# Varying a nanobody against a Mesoaciditogaceae histidine kinase

The target, a histidine kinase or possibly one domain of it: MEDLRTIAEHVLDIGQNSVNAGSKNISIEFIENYHELFFSVTDDGCGMDEEMLSKIFDPFFTTKKKKFGLGLPLLKEYAELTGGYVIVDSKKEIGTSVKVKFIKNIDCQPTGNVADVFATLVISDPVVMWYIHRCKEERCYEFSSREIIDLDLTSSKIIKVIFEHFKKLEETL

The starting nanobody, 114 residues long: QVQLQESGGGLVQAGGSLRLSCAASGSVSNIVFMGWYRQAPGKQREFVAISIDDDNIYAGSVKGRFTISRDNAKNTVYLQMNSLEPEDTAVYYCNVLNVLGKYWGQGTQVTVSA

In silico complex, binder last:
């Protein structure tokens, strides 16, 4: 369920692509200050060769249903509208990084619910090791899914605890 | 595996300058970005600056005073710190992100006396 109306929803979309790429490790950086917001999603999944990489922003070209189709073209459009950017680096059999900057001006999408997106990604595939580093100005928190490796992610009570955990982490910023 | 070596810390009077450097070695292909963080006694580690390809992002408290730069041929990131204040006193840590994970240096002490 990616509405892509907020910056956090773009992170959800890209993080899901990293899961679908067969990643064992996914790192999310999400750093903002008063003037700008930067995020990256870096994975060790299957990666892309140069031919595929040259086509990732074409909404009519996709190697798989929703893998790199509408999400990346929209992200690029929204980030560049603010004066920001989208940079994708990928190597087949090594992994992919997506680096994105928004300038916080009148054209910028709202940040959105960062806590909910992080929790949703973390519970989406329990075999993936997630690393999340989040800063607002100087204040930061980190999360590693090693903290929850032994928890039952099919339990609704455990899922609720994970969502509350990210909510409290965001409150420390 | 990435190994990071910071240098350039020291003692300086308020208003002075220092230049930190951090050389990355080991598995240095596929570096996504390099950056600087700092930790003062009794505080959490704080964001300072990150170098992303041709762009840089700074915490508000250092913007205009600190400049991050990168020499990709040497896999080295620098932090030029000008107009130093006692509140800048901290251990400064270099970090690197690649596709395999995030790596931290052991830190270099910066002390700014009044």
């Amino acid at each position: 369920m990616e509405d892509l109306r907020t910056i956090a929803e773009h992170v959800l979309d890209i993080g899901q692509n990293s899961v679908n790429a067969g990643s064992k490790n996914i790192s999310i950086e999400f750093i903002e200050n008063y003037h700008e917001l930067f995020f990256s999603v870096t994975d060790d999944g299957c990666g892309m060769d140069e031919e595929m990489l040259s086509k990732i922003f074409d909404p009519f070209f996709t190697t798989k249903k929703k893998k790199f189709g509408l999400g990346l073209p929209l992200l690029k459009e929204y980030a560049e509208l603010t004066g920001g950017y989208v940079i994708v680096d990928s190597k087949k059999e090594i992994g992919t990084s997506v680096k994105v900057k928004f300038i916080k001006n009148i054209d910028c999408q709202p940040t959105g619910n960062v806590a909910d997106v992080f929790a949703t990604l973390v519970i989406s595939d329990p075999v993936v090791m997630w690393y999340i580093h989040r800063c607002k100005e100087e204040r930061c928190y980190e999360f590693s899914s090693r903290e929850i490796i032994d928890l039952d992610l099919t339990s609704s009570k455990i899922i609720k605890v994970i969502f509350e955990h990210f909510k409290k982490l965001e409150e420390t910023l | 595996q990435v190994q990071l070596q910071e240098s350039g810390g020291g003692l300086v009077q308020a208003g002075g300058s220092l230049r930190l450097s951090c050389a990355a070695s080991g598995s240095v292909s596929n570096i996504v970005f390099m950056g600087w963080y700092r930790q003062a006694p009794g505080k959490q580690r704080e964001f300072v600056a990150i170098s992303i390809d041709d762009d840089n992002i700074y915490a508000g408290s250092v913007k205009g005073r600190f400049t991050i730069s990168r020499d990709n041929a040497k896999n080295t990131v620098y932090l030029q710190m000008n107009s130093l204040e006692p509140e800048d006193t901290a251990v400064y840590y270099c970090n690197v992100l690649n596709v395999l994970g995030k790596y931290w240096g052991q830190g270099t002490q910066v002390t700014v006396s009044a």

The modelled site lay mostly on the target's β-strands, with hydrophobic I31 and F38 among charged residues such as E29, K99 and K101. The nanobody met it with all three CDR loops, while its framework reached the target loop holding E137 and E138.

Every structure and binding outcome here came from computation, and nothing was measured. Numbering is sequential along each chain, without an antibody scheme. Below, residues are the binder's unless marked as the target's. Each variant was built on the current lead, the best design up to that point.

## N56→Q and N98→G

Against the starting design, N56→Q with N98→G was predicted to make a better binder, and this became the current lead. Before and after, position 56 in CDR2 only grazed target E36 and K101, as position 98 in CDR3 did target T42. Neighbouring V99 lost its contact with target T42. The contacts did not explain the gain.

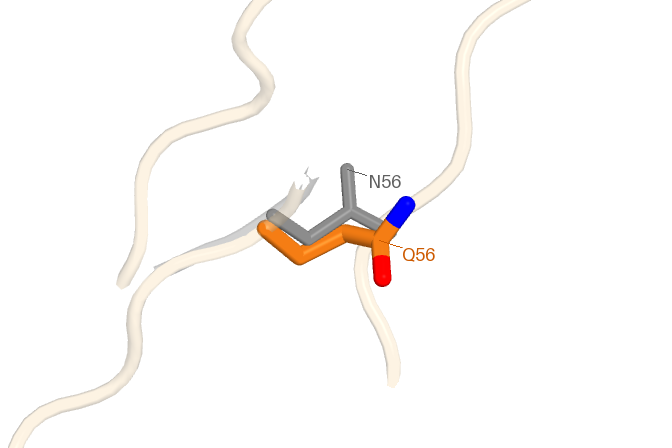
N56→Q, with the old side chain gray and the new one orange; target residues, blue in the close-ups, are too distant to appear here. These views use one predicted model apiece and draw its polar contacts as dashes; the discussion ignores those that don't recur across predictions.

## F33→V, D55→S, I57→M and V99→Y

The mutant with F33→V, D55→S, I57→M and V99→Y looked like an improvement in the prediction, and all four were kept. V99 had rested on target D44, whereas the larger tyrosine lay across target T42, I94, G95 and T96. M57 left target F38 and stretched along target I31, E32, N33 and E36.

S55 kept a hydrogen bond to target Y85 and exchanged the salt bridge to target K101 for a hydrogen bond. V33 gave up most of the phenylalanine's contact with target E29 and F38. Broader packing at 57 and 99 may have outweighed that loss, but no replacement was tested alone.

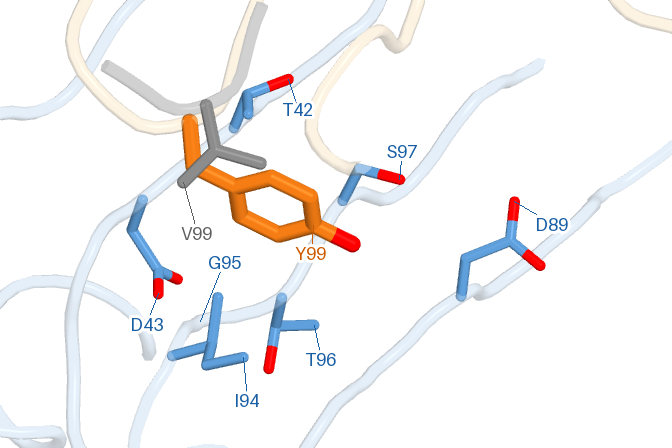
V99→Y beside target T42, I94, G95 and T96.

## A59→G and L100→F

The A59→G, L100→F variant was expected to bind less strongly than the current lead and was dropped. Lacking alanine's methyl group, G59 hardly reached target E138, although the G60 backbone gained a hydrogen bond to it. F100 kept the leucine's contact with target D44 and added target I94, while M57 slipped off target N33. The added contacts apparently did not repay the losses.

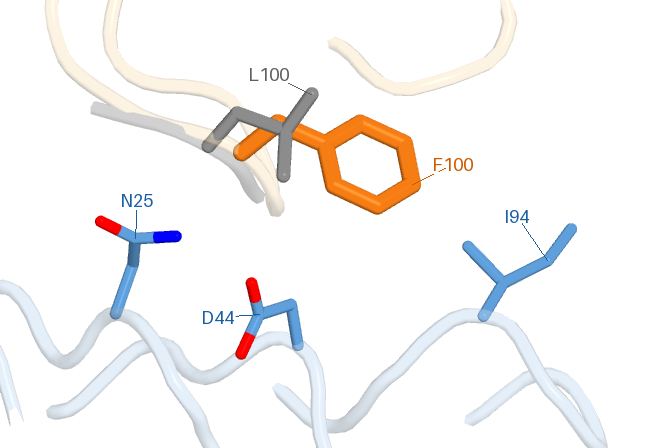
L100→F beside target N25, D44 and I94.

## S29→E, I52→L, A59→Y and G98→L

Predicted binding with S29→E, I52→L, A59→Y and G98→L was far weaker than for the current lead, which stayed. In the lead, the S29 backbone bonded to target K91, I52 lay against target F38 and K99, A59 met target E138, and G98 skimmed target T42. The variant could not be placed reliably, so crowding by larger side chains was only a possible cause.

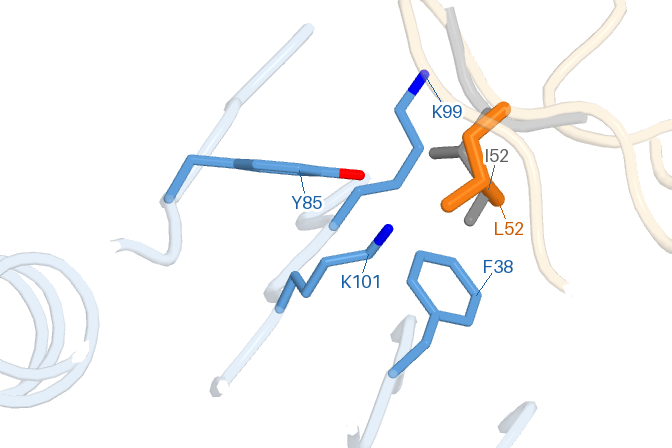
I52→L among target F38, Y85, K99 and K101.

## Y58→S and L97→V

Modelled together, Y58→S and L97→V appeared to leave binding about unchanged, and neither was adopted. Position 58 bonded to target N33 through its backbone, which serine did too. Valine preserved the leucine's packing against target E29, and Y37 regained a hydrogen bond to target H133. The ring at 58 thus seemed dispensable, and a smaller aliphatic residue at 97 adequate.

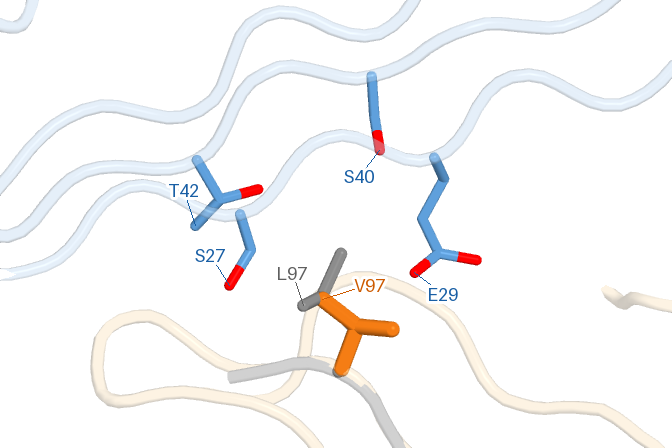
L97→V beside target S27, E29, S40 and T42.

## V32→L and L97→S

Against the current lead, V32→L with L97→S was predicted to make a much poorer binder, and both were discarded. V32 had sat against target S97 and K99, and L97 against target E29. No trustworthy complex emerged. Leucine may have fitted badly at 32, or serine may have offered too little nonpolar surface at 97.

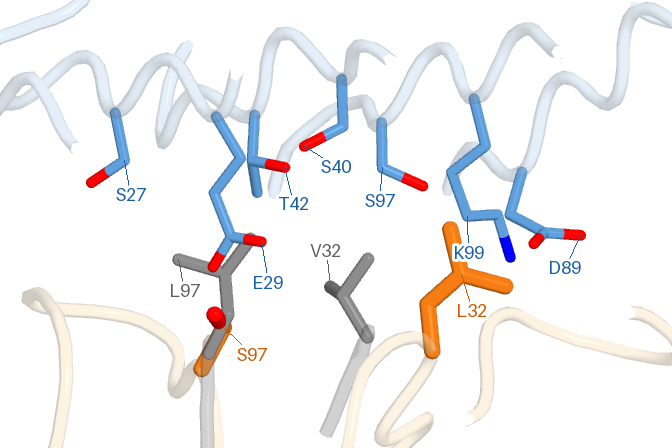
V32→L and L97→S laid onto the earlier design's pose, near target E29, S97 and K99.

## V32→L, D53→S, M57→I and Y99→V

The mutant with V32→L, D53→S, M57→I and Y99→V looked like a large step backward in the prediction and was set aside. It undid two earlier replacements and removed D53, which had touched target I87 and formed a salt bridge with target K99, despite lying near the like-charged target D89. Without a dependable pose, the cause stayed open, though V32→L had now featured in two large losses.

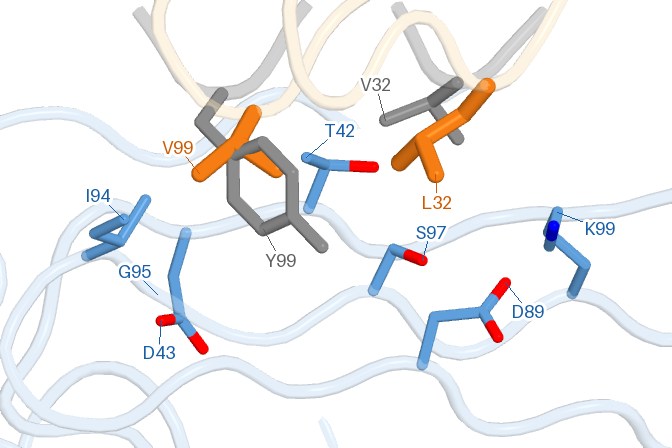
Y99→V and V32→L laid onto the earlier design's pose, near target T42, I94, S97 and K99.

## I52→V, Y58→A, N95→H and L97→W

Computed binding with I52→V, Y58→A, N95→H and L97→W fell far below that of the current lead, which was retained. The nanobody took a different pose. W97 lay against target I148, L151, V161 and H165 instead of target E29, and V52 traded target F38 and K99 for target I158. Neither A58 nor H95 held a consistent contact. The tryptophan may have favored this more hydrophobic patch at the expense of the original interface.

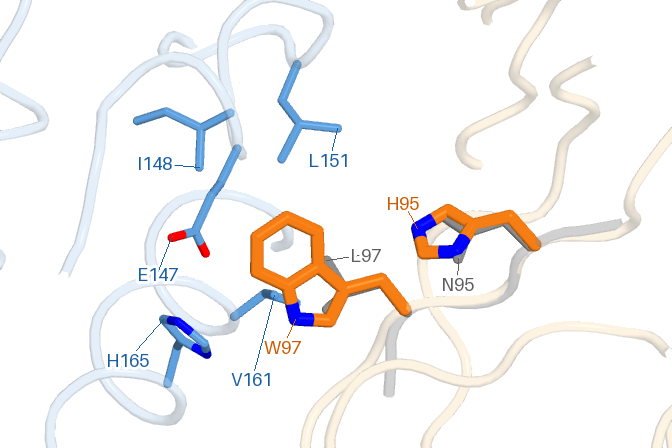
L97→W and N95→H, with the old binder laid onto the new pose, near target I148, L151, V161 and H165.

## V32→Q and L100→R

The V32→Q, L100→R variant was expected to bind much more strongly, and it became the current lead. Glutamine kept the valine's packing against target S97 and made a hydrogen bond to target K99, whose amino group suits an amide oxygen. R100 only brushed target N25 and D44, though its positive charge may have complemented that aspartate, on which leucine had rested.

Elsewhere, N30 gained a hydrogen bond to target K91, K102 settled against target E29, and L97 took over target T42 from Y99. The two replacements' contributions could not be separated.

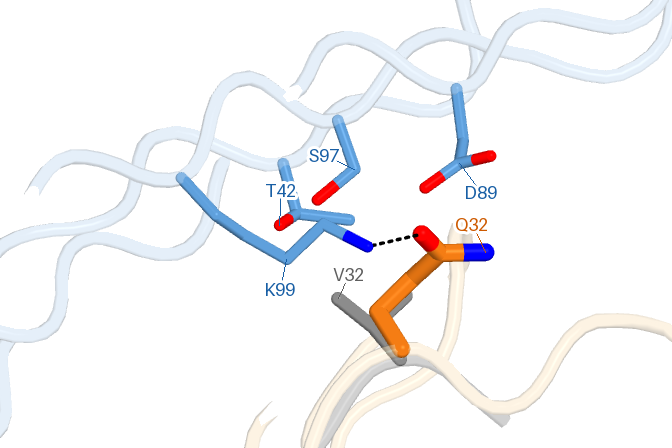
V32→Q among target T42, D89, S97 and K99.

## Y58→W and L97→G

Modelled together, Y58→W and L97→G appeared to impair binding severely, and neither was kept. There was no reliable pose. Glycine removed the side chain that had covered target E29 and T42, a plausible cause. Position 58 had bonded to target N33 through its backbone, but a bulky tryptophan could also have interfered.

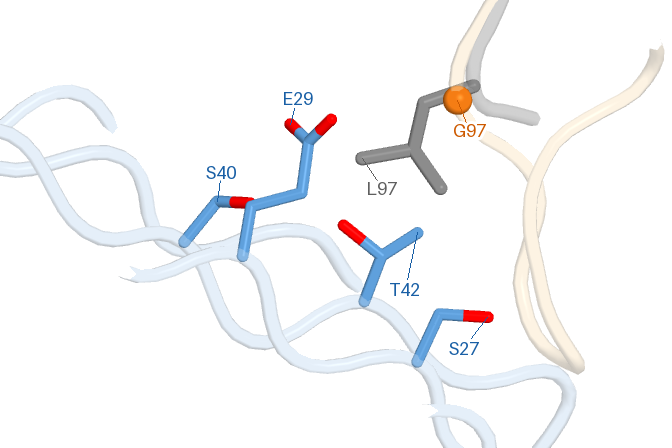
L97→G laid onto the earlier design's pose, near target S27, E29, S40 and T42.

## Q32→D, I52→D, S55→L and Q56→K

Against the current lead, Q32→D, I52→D, S55→L and Q56→K were predicted to make a far poorer binder and were rejected. No convincing complex formed, but the lead's contacts suggested several problems. D52 put charge where isoleucine had covered target F38, and D32 replaced the amide bonded to target K99. L55 lacked the hydroxyl for target Y85 and K101, while K56 brought positive charge near that same lysine.

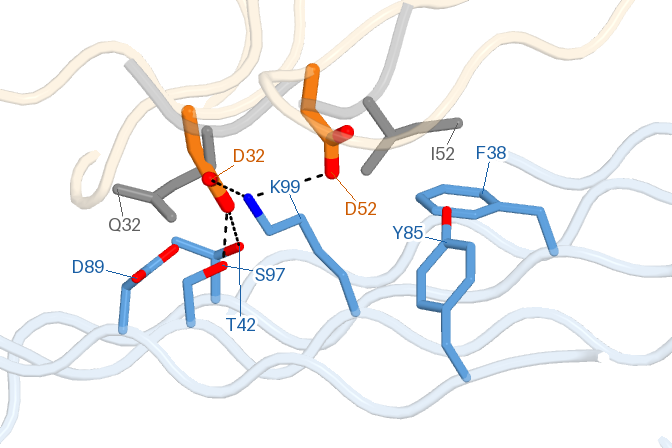
Q32→D and I52→D near target F38, D89, S97 and K99.

## L97→G and K102→R

The L97→G, K102→R mutant looked like a major setback in the prediction, so the current lead stood. Arginine preserved the lysine's salt bridge to target E29 and hydrogen bond to target H133. Glycine, however, lost hold of target E29 and T42, while I50 left target F38 and W104 left target H133. This again implicated G97, without isolating it.

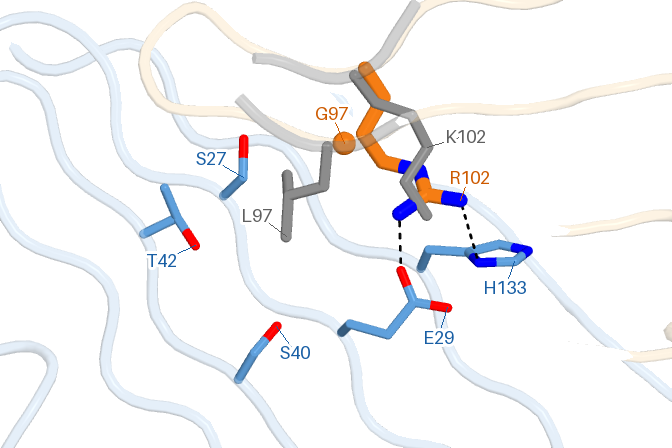
K102→R and L97→G near target E29, T42 and H133.

## I50→L and Y99→N

The I50→L, Y99→N variant was expected to bind much less strongly than the current lead and was dropped. L50 kept target I31 but lost target F38. Y99 had covered target I94, G95 and T96 and shared a backbone hydrogen bond with target D44; asparagine instead met target D89 and bonded to target K99. Q32 and I52 also lost packing. New polar contacts apparently could not make up for the lost fit.

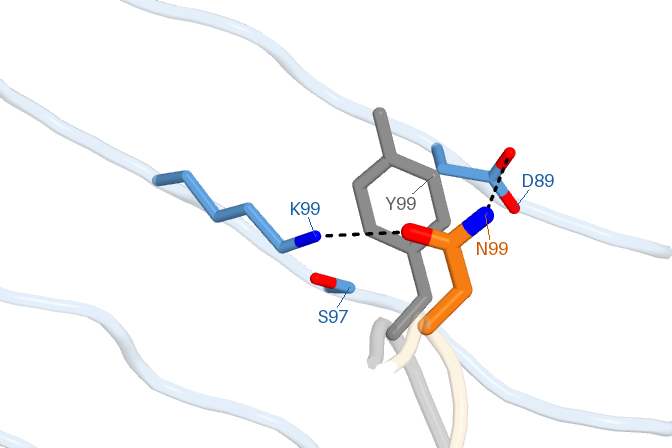
Y99→N, with the old binder laid onto the new pose, near target D89, S97 and K99.

## L97→Y, G98→V, G101→Q and K102→L

Predicted binding with L97→Y, G98→V, G101→Q and K102→L was much weaker than for the current lead, which remained. The variant found no credible pose. Leucine could not reproduce the bonds from K102 to target E29 and H133. The other replacements added bulk near target S27, E29 and T42, and losing both glycines may have strained CDR3.

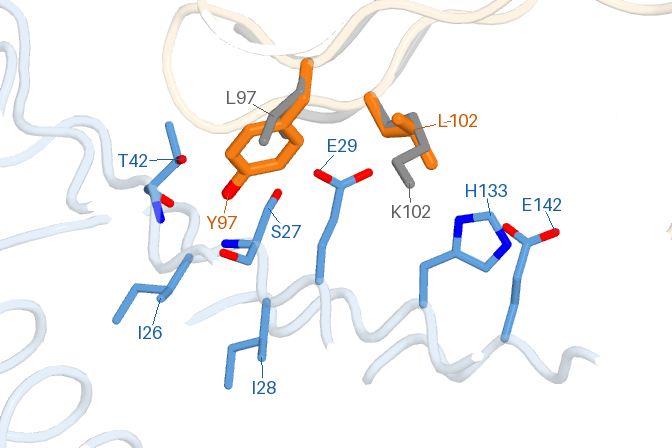
K102→L and L97→Y laid onto the earlier design's pose, near target S27, E29, T42 and H133.

## A59→H and R100→L

Modelled together, A59→H and R100→L appeared to impair binding greatly, and neither was carried forward. The pose shifted. H59 scarcely reached target E138, where alanine had fitted, and L100 lay on target I94 and T96, away from target D44. Q32 lost target S97 and K99, and N30 lost target K91. R100 may have mattered more than its light contacts suggested, or histidine may have been too large at 59.

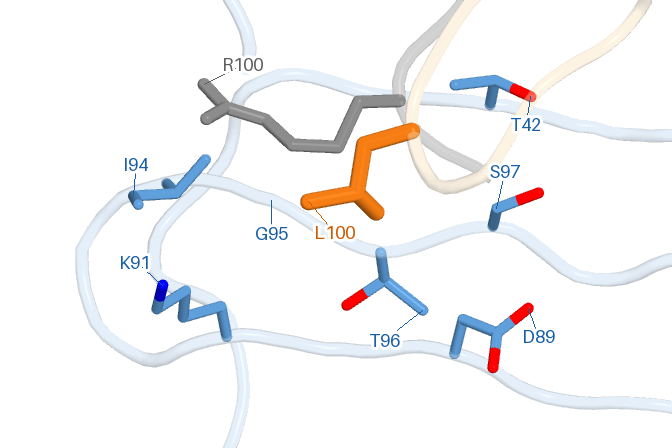
R100→L, with the old binder laid onto the new pose, near target K91, I94, T96 and S97.

## The resulting design

The best design was the V32→Q, L100→R variant, which also carried F33→V, D55→S, N56→Q, I57→M, N98→G and V99→Y. Its interface was modelled with confidence, and it was predicted to bind far better than the starting nanobody.

Its sequence: QVQLQESGGGLVQAGGSLRLSCAASGSVSNIQVMGWYRQAPGKQREFVAISIDDSQMYAGSVKGRFTISRDNAKNTVYLQMNSLEPEDTAVYYCNVLGYRGKYWGQGTQVTVSA

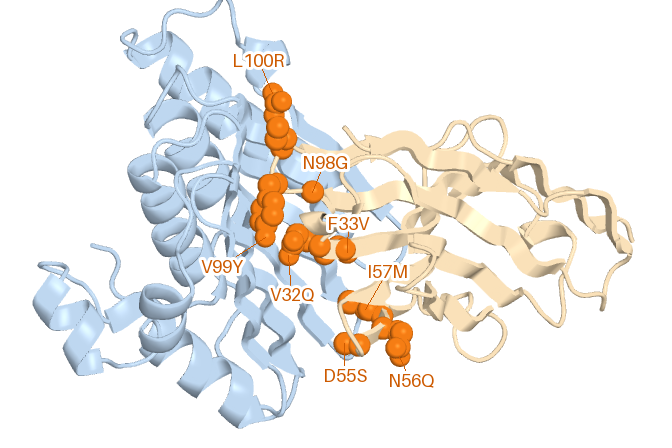
The final complex, with the target pale blue, the binder pale orange and side chains that differ from the start as orange spheres.

## What this target wants from a binder

The predictions favored nonpolar cover over the strands: I50, I52 and M57 around target I31 and F38, leucine or valine at 97 against target E29, and tyrosine at 99 across target I94 to T96. They also favored polar partners for the target's charges: Q32 and D53 for target K99, S55 for target K101, N30 for target K91, and K102 for target E29. F47, a small A59 and S61 held target E138, and arginine at 100 accompanied the largest gain.

The predictions disfavored variants with glycine, serine or an aromatic residue at 97, leucine or aspartate at 32, a smaller residue in place of Y99, or any tested replacement of I52 or A59. Because replacements always came in groups, these preferences remained inferences, best supported where they recurred, as at position 97.